Fitting a nanobody to a helix and strand of a viral DNA mismatch repair protein

This site posed a problem of mixed chemistry. A helix and a neighbouring strand displayed leucine, isoleucine and valine among charged side chains, so a binder had to cover greasy surface while accommodating polar groups that are costly to take out of water. The target was a DNA mismatch repair protein, or possibly one domain of it, from an unclassified Caudoviricetes virus.

Target sequence: MDIRSKVFETVENAVNNDKRYNEYFIIVRGDGFYYVVGKDAITLRLILDLNSCKDMVSFASDKLDEILSKIIRNGFRVAIIPIK

Starting nanobody: QVQLQESGGGLVQAGGSLRLSCAASGYTFSIYLMGWYRQAPGKEREFVAAILSSGRLVYADSVKGRFTISRDNAKNTVYLQMNSLKPEDTAVYYCAALTLDDIWEYYWGQGTQVTVSS

Structure prediction before any mutation:
């Protein structure tokens, strides 16, 4: 299963198992990278001033501090979950 | 398993100051972020300020320059110094912590009321 399918499935399973995740901006932790998918990916691209409608964003682990600070500054609460 | 206890709220006149405290306990955790959110009656909870484990400070635009977040790592406590308070700052202030375990979720305090009168 490719990385995109794994990340989408991880998020879907998390939300299905705990509806509180509907209240969170969800970041998926992989090996060396973080991933954001769906509506949260679209939101993140807007926060980062990127001209793309893609429903997946990835960034290297050393960018987490910078990216997270921008997400929370825009009023979001964040959950970070490991890829499954 | 993380417990957060806020204190320092109260009634203050516009232009005044308050200092909020939030102590973290009951844990076997590493905290990535501690901070403050607030909720006014009839409104959604909104971000106020946070300090990340790196020491990076993050403020909402509405409080920047007036509020200062700080941390005492020895006491696992964060503080919010609120100066030049406005009636718009009236809200329940919630302490929040984002932990570094298998799942990084916010832990929330019970909230402390801040009321700013004109």
């Amino acid at each position: 299963m490719d990385i995109r399918s794994k990340v989408f499935e991880t998020v879907e399973n998390a939300v299905n198992n705990d509806k509180r995740y509907n209240e969170y901006f969800i970041i998926v932790r992989g090996d060396g990278f973080y991933y954001v998918v769906g509506k949260d990916a679209i939101t993140l691209r807007l926060i980062l001033d990127l001209n793309s409608c893609k429903d997946m964003v990835s960034f290297a682990s050393d960018k987490l501090d910078e990216i997270l600070s921008k997400i929370i500054r825009n009023g979001f609460r964040v959950a970070i979950i490991p890829i499954k | 398993q993380v417990q957060l206890q806020e204190s320092g709220g109260g009634l203050v006149q516009a232009g005044g100051s308050l200092r909020l405290s939030c102590a973290a306990s009951g844990y076997t955790f590493s905290i990535y972020l501690m901070g403050w959110y607030r909720q006014a009656p009839g409104k959604e909870r909104e971000f106020v300020a946070a300090i990340l484990s790196s020491g990076r400070l993050v403020y909402a635009d509405s409080v920047k320059g007036r509020f200062t977040i700080s941390r005492d790592n020895a006491k696992n406590t964060v503080y919010l110094q609120m100066n030049s308070l406005k009636p718009e700052d009236t809200a329940v202030y919630y302490c929040a912590a984002l932990t570094l375990d298998d799942i990084w979720e916010y832990y929330w305090g019970q909230g402390t009321q801040v009321t700013v009168s004109s």

All structures and binding changes here were computed, with each variant judged on its predicted interface, and none was measured. Numbering runs sequentially along each chain, without an antibody scheme.

At the start, the binder's CDR1 and CDR2 lay against the target helix spanning L64 to R73, while CDR3 followed the target strand from R77 onward. The binder's framework joined in, with F47 against target I72 and R73, and D61 in a salt bridge with that arginine.

1. The predicted affinity of L33->H + L98->Y + D101->S came out far behind that of the starting design. Binder L33 in CDR1 had rested on target I72, while in CDR3, L98 had grazed target L68 and V78, and D101 target R29. The variant could not be placed reliably. Polar groups facing greasy surface may have been costly, but the three mutations could not be judged separately.

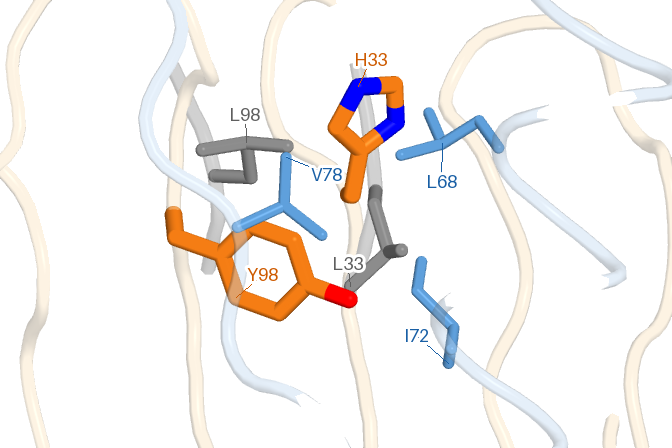
L98->Y and L33->H near target L68, I72 and V78, with old side chains gray, new ones orange and target residues blue. Each close-up shows one of several predicted models, with close polar atoms joined by dashes; a bond that most other predictions lack is treated as absent in the text.

2. L100->E + D102->E, both in CDR3, was predicted to render the binder more potent than the starting design. Position 100 had no lasting contact before or after. Binder D102 had only skimmed the target, whereas E102 made a backbone hydrogen bond to target R29 and lay against P82. Elsewhere, binder R56 let go of target S69, and E105 no longer sat near the like-charged target D18. A better-seated loop was a plausible explanation, and both mutations were carried forward.

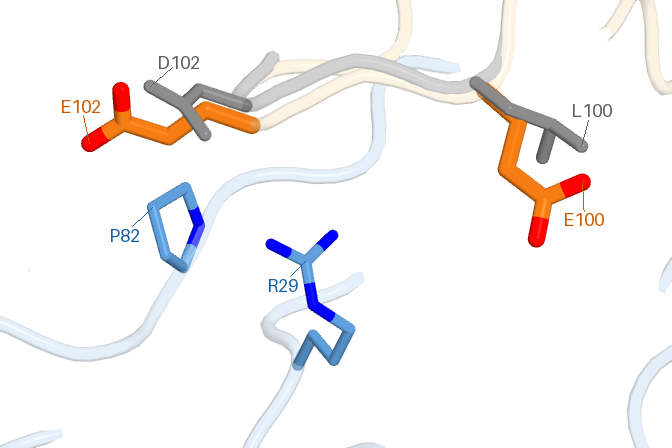
D102->E and L100->E, shown with target R29 and P82.

3. L52->Y + L98->I + I103->V was expected to leave the binder much less able to bind than the best design so far, now design 2. Binder L52 in CDR2 had leaned on target D65, L98 had brushed L68 and V78, and I103 in CDR3 had covered I81. No trustworthy complex emerged. Valine's shorter reach might have exposed target I81, though either companion mutation could have been responsible.

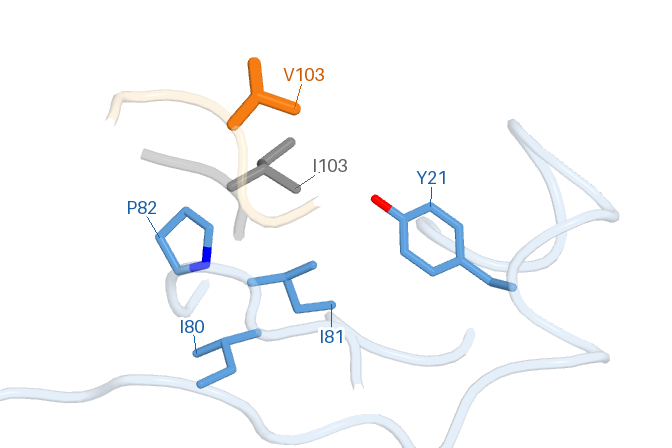
I103->V laid onto the earlier design's pose, beside target Y21, I80, I81 and P82.

4. Swapped into design 2, Y32->R + V58->I severely impaired modelled binding. Binder Y32 in CDR1 had covered target L64 and L68 while hydrogen bonding to D65; arginine formed a salt bridge with D65 but lost both leucines. In CDR2, I58 kept valine's contacts with target S69 and R73 and added I72. The likely lesson was that an exposed charge pair could not replace the ring's hydrophobic packing, although this pairing did not isolate it.

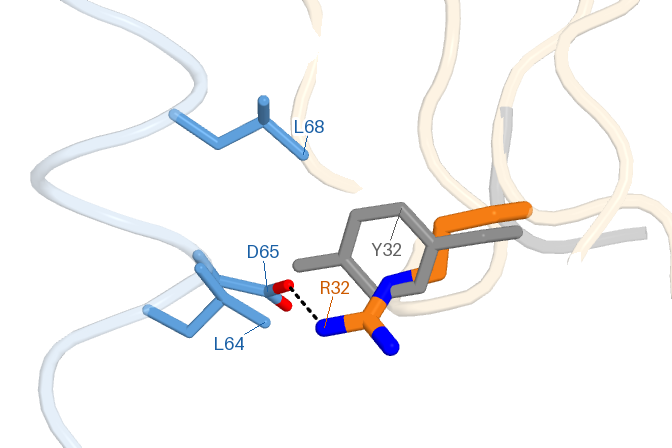
Y32->R with target L64, D65 and L68.

5. For Y32->F + W104->F + Y106->R, computed affinity fell far below that of design 2. The binder's arrangement on the target became uncertain. Phenylalanine at 32 lacked the hydroxyl to bond with target D65, and at 104 it offered less surface than the tryptophan that had covered target L64 and I80. Binder Y106 in CDR3 had lain on target R77 and V78, so arginine there risked repulsion.

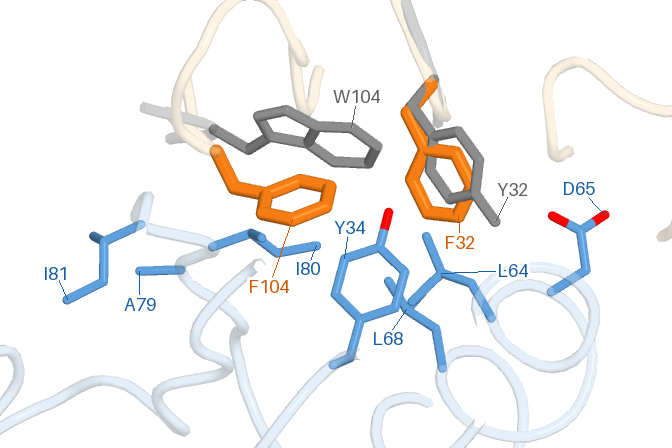
W104->F and Y32->F laid onto the earlier design's pose, near target Y34, L64, D65, L68 and I80.

6. D101->F + I103->G made the binder far less potent than design 2, according to the prediction. Binder D101 had only a glancing contact with target R29, but I103 had packed against target I81. The modelling found no convincing placement. Glycine removes that side chain and loosens the backbone, which may have unsettled the stretch of CDR3 running along the target strand.

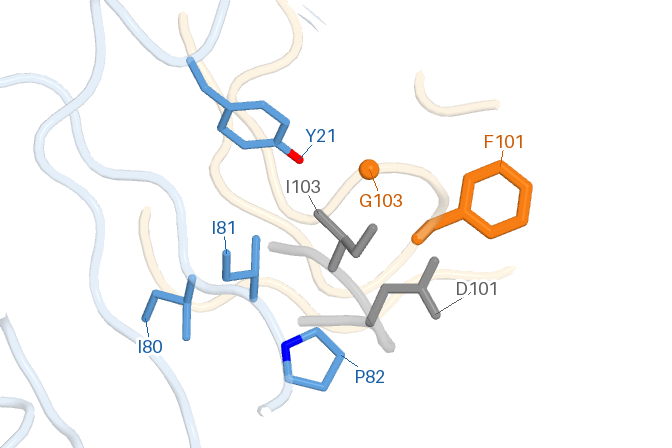
I103->G and D101->F laid onto the earlier design's pose, with target Y21, I80, I81 and P82.

7. The S54->N + W104->F variant was predicted to be much less able to bind than design 2. Binder S54 in CDR2 had hydrogen bonded to target D65, and W104 had combined its packing with a main-chain hydrogen bond to target I80. No dependable complex was obtained. Phenylalanine can make the same backbone bond, so the smaller ring or asparagine's different reach seemed the likelier trouble.

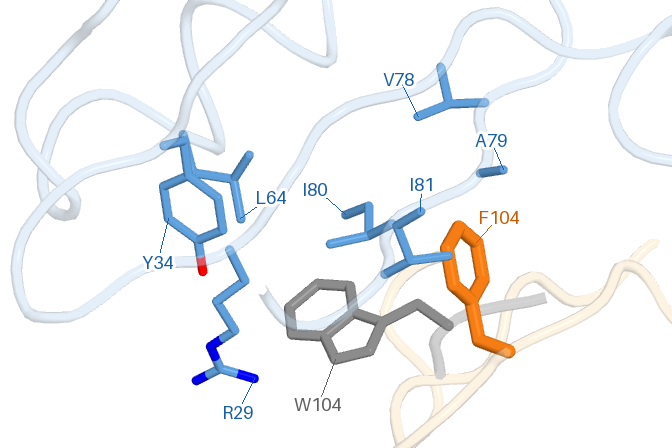
W104->F among target R29, Y34, L64, V78 and I80.

8. Introduced into design 2, L52->E + V58->P + Y106->D sharply weakened predicted binding. No new contacts could be trusted, but the old ones suggested reasons. Glutamate brought negative charge to where binder L52 had met target D65, and proline constrained the backbone where V58 had met target S69 and R73. Aspartate at 106 might have attracted target R77, but it gave up the ring covering that residue and V78.

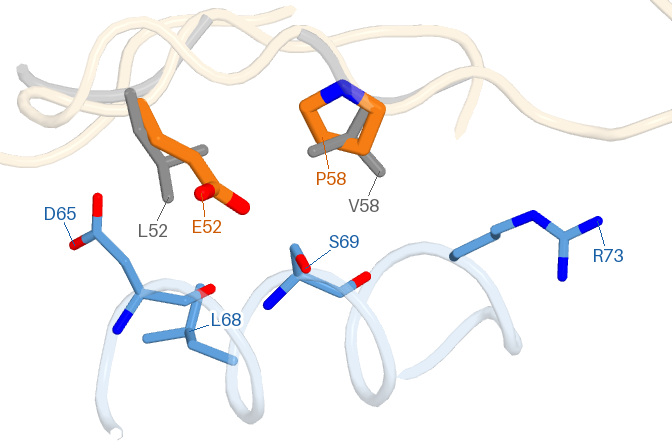
V58->P and L52->E laid onto the earlier design's pose, facing target D65, L68, S69 and R73.

9. The modelled affinity of Y32->L + V58->I + I103->H trailed that of design 2 by a wide margin. Its position on the target was unresolved. Leucine could not reproduce binder Y32's hydrogen bond to target D65, and histidine put a polar ring where I103 had met target I81. Isoleucine at 58, by target S69 and R73, looked mild, yet it had also featured in design 4 and could not be cleared.

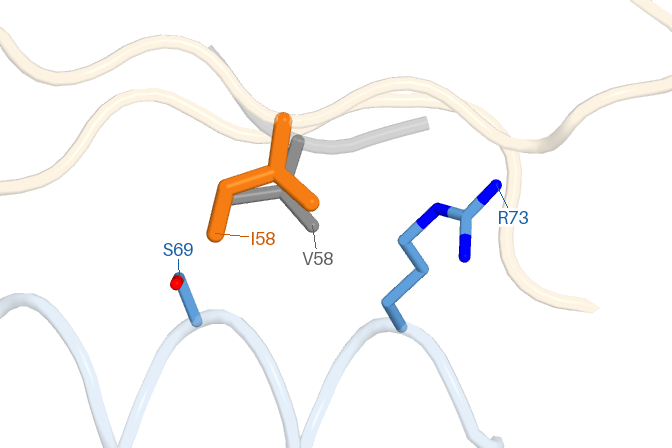
V58->I beside target S69 and R73.

10. E102->Y + E105->D was expected to make the binder less potent than design 2. Tyrosine at 102 lost the contacts with target R29 and P82, while the shorter acid at 105 exchanged a salt bridge with target R20 for a hydrogen bond to Y24. The changes spread: binder Y32 left target D65 and L68 for R29 and I80, L52 reached target L68, and Y37 slipped off target R77. These CDR3 residues apparently helped set how the whole binder sat.

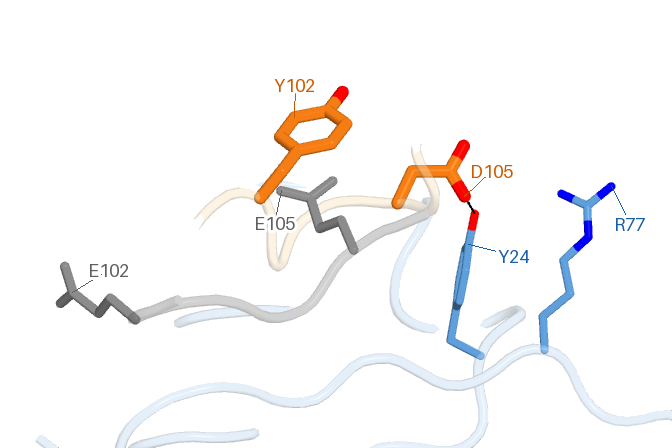
E102->Y and E105->D with target Y24 and R77, the old binder laid onto the new pose.

11. L98->T + I103->L + Y106->N left the binder, in the calculation, far less able to bind than design 2. No clear binding arrangement survived. Threonine and asparagine put smaller, polar groups where binder L98 and Y106 had flanked target V78, and leucine changed the shape presented to target I81. Thinner hydrophobic cover along the strand was a reasonable suspect.

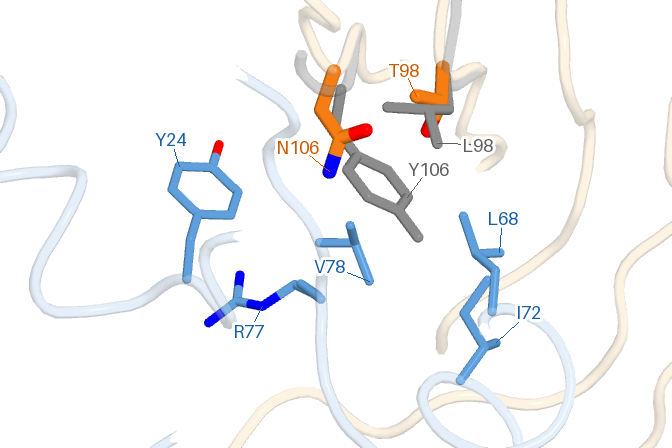
Y106->N and L98->T laid onto the earlier design's pose, near target Y24, L68, I72, R77 and V78.

12. Placed in design 2, Y32->N + L52->I + Y106->F greatly reduced computed binding. The complex was too uncertain to read. Asparagine was probably too small to span target L64 and L68 as binder Y32 had, and isoleucine moved a branch closer to the backbone opposite target D65. Phenylalanine retained a ring for target R77 and V78, but its own effect remained unknown.

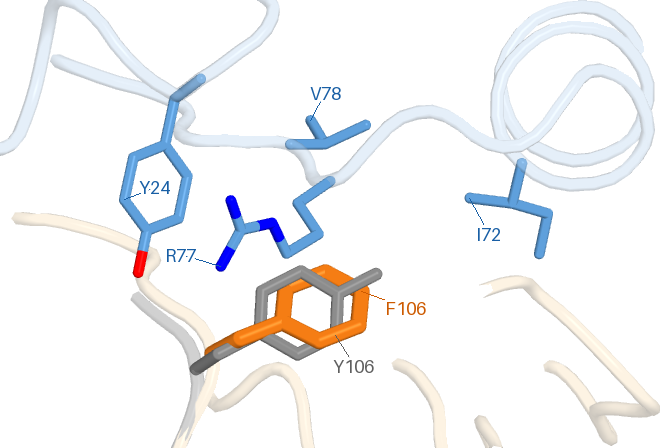
Y106->F with target Y24, I72, R77 and V78.

13. With L52->K + S54->K + W104->I, predicted affinity came out far behind that of design 2. The lysines replaced two binder residues touching target D65 and might have complemented its charge, yet no credible complex formed. Two long, flexible cations may have suited this spot poorly, and isoleucine lacked the broad face that binder W104 had offered target L64 and I80.

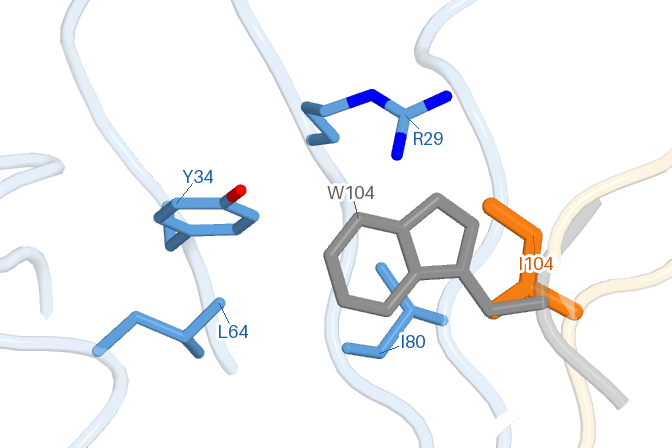
W104->I near target R29, Y34, L64 and I80.

14. L33->A + L52->S + R56->N was predicted to render the binder much less potent than design 2. Binder L33 had covered target I72, L52 had met D65, and R56 in CDR2 had merely skirted D65, E66 and S69. The variant had no well-defined placement. All three side chains shrank, perhaps leaving too little surface against the helix.

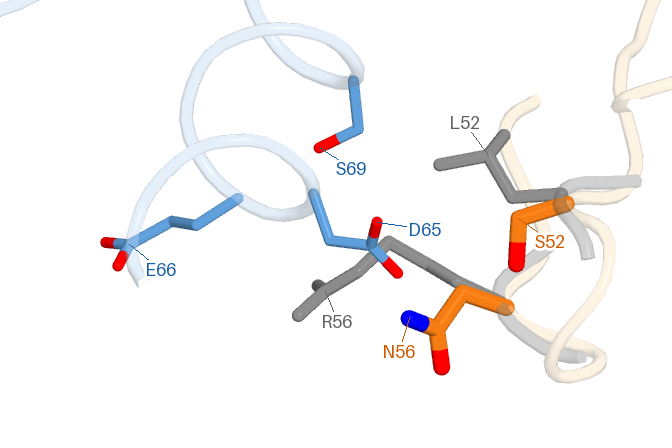
R56->N and L52->S laid onto the earlier design's pose, by target D65, E66 and S69.

15. The L52->F + E100->A variant was expected to be about as able to bind as design 2. Where leucine had met only target D65, phenylalanine also reached L68 and S69. Position 100 again stayed clear of the target. The contacts did not explain why wider coverage brought no gain, and neither mutation was kept.

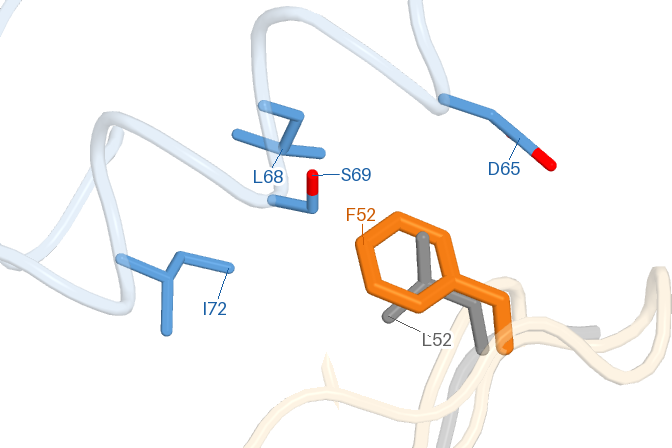
L52->F against target D65, L68, S69 and I72.

16. Swapped into design 2, L52->F + S53->R + L98->F boosted predicted binding. Binder F52 again spanned target D65, L68 and S69, while position 53 in CDR2 made no stable contact with either side chain. F98 turned leucine's slight touch into packing against target L68, V78 and I80. Binder L33 also gained target L68, though Y106 lost V78. Filling the space between helix and strand plausibly helped, but no mutation was tested alone. All three were carried forward.

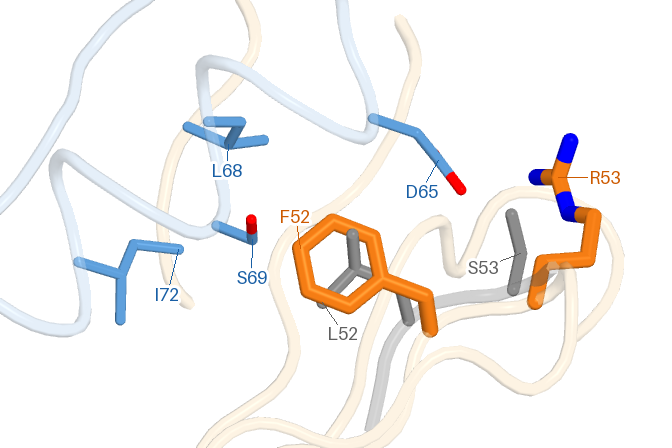
L52->F and S53->R with target D65, L68, S69 and I72.

17. The computed affinity of F52->I + Y59->W fell far short of the best design so far, now design 16. Isoleucine kept only target D65, surrendering L68 and S69, and binder L33 also lost target L68. Position 59 in CDR2 just brushed target R73 with either ring. Poorer coverage of the helix may have mattered, although the bulky tryptophan could have contributed.

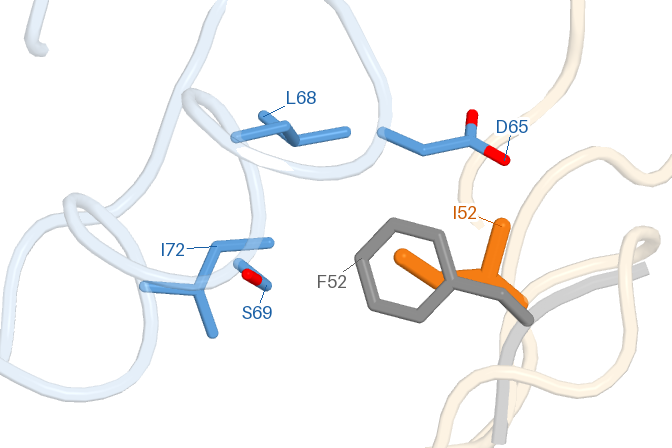
F52->I opposite target D65, L68, S69 and I72.

18. F52->L + R56->I + F98->L was predicted to leave the binder less potent than design 16. Leucine at 52 retained only target D65, leucine at 98 only V78, and position 56 shifted from target E66 to D65. Binder Y106 regained target V78, but L33 lost L68. Three binder residues thus withdrew from target L68, supporting a role for the two rings, with the caveat that position 56 changed too.

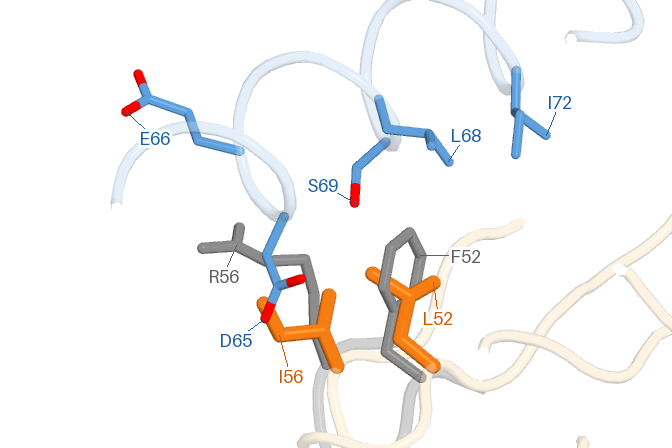
F52->L and R56->I with target D65, E66, L68, S69 and I72.

The best design overall was design 16, which carried L52->F + S53->R + L98->F + L100->E + D102->E. Its interface was modelled with confidence, and its predicted binding was far better than at the start.

Final nanobody: QVQLQESGGGLVQAGGSLRLSCAASGYTFSIYLMGWYRQAPGKEREFVAAIFRSGRLVYADSVKGRFTISRDNAKNTVYLQMNSLKPEDTAVYYCAAFTEDEIWEYYWGQGTQVTVSS

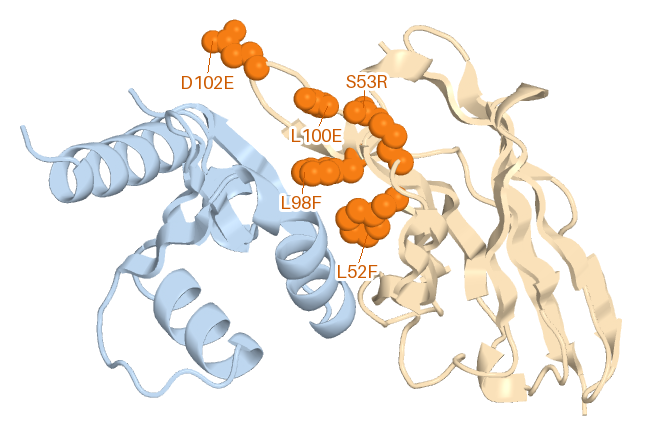
The whole final complex, with the target pale blue, the binder pale orange and side chains that differ from the start as orange spheres.

The predictions favored broad hydrophobic cover around target L68, supplied by binder Y32, L33, F52 and F98, with F98 reaching across to the target strand. Target D65 was best served by neutral hydrogen bond donors, the hydroxyls of binder Y32 and S54. Along the strand, the favored binder had a large aromatic at 104 with its backbone paired to target I80, glutamate at 102 by target R29, and the rings of Y106 and W108 on target R77. Binder F47, V58 and the acidic D61 surrounded target R73.

Since mutations always came in groups, the cautions were inferences too. The predictions argued against shrinking the binder's side chains at 32, 33, 52 and 104, disturbing I103, or trading packing for charge near target D65 and R77. They favored keeping those side chains substantial and adding aromatic surface where helix and strand met.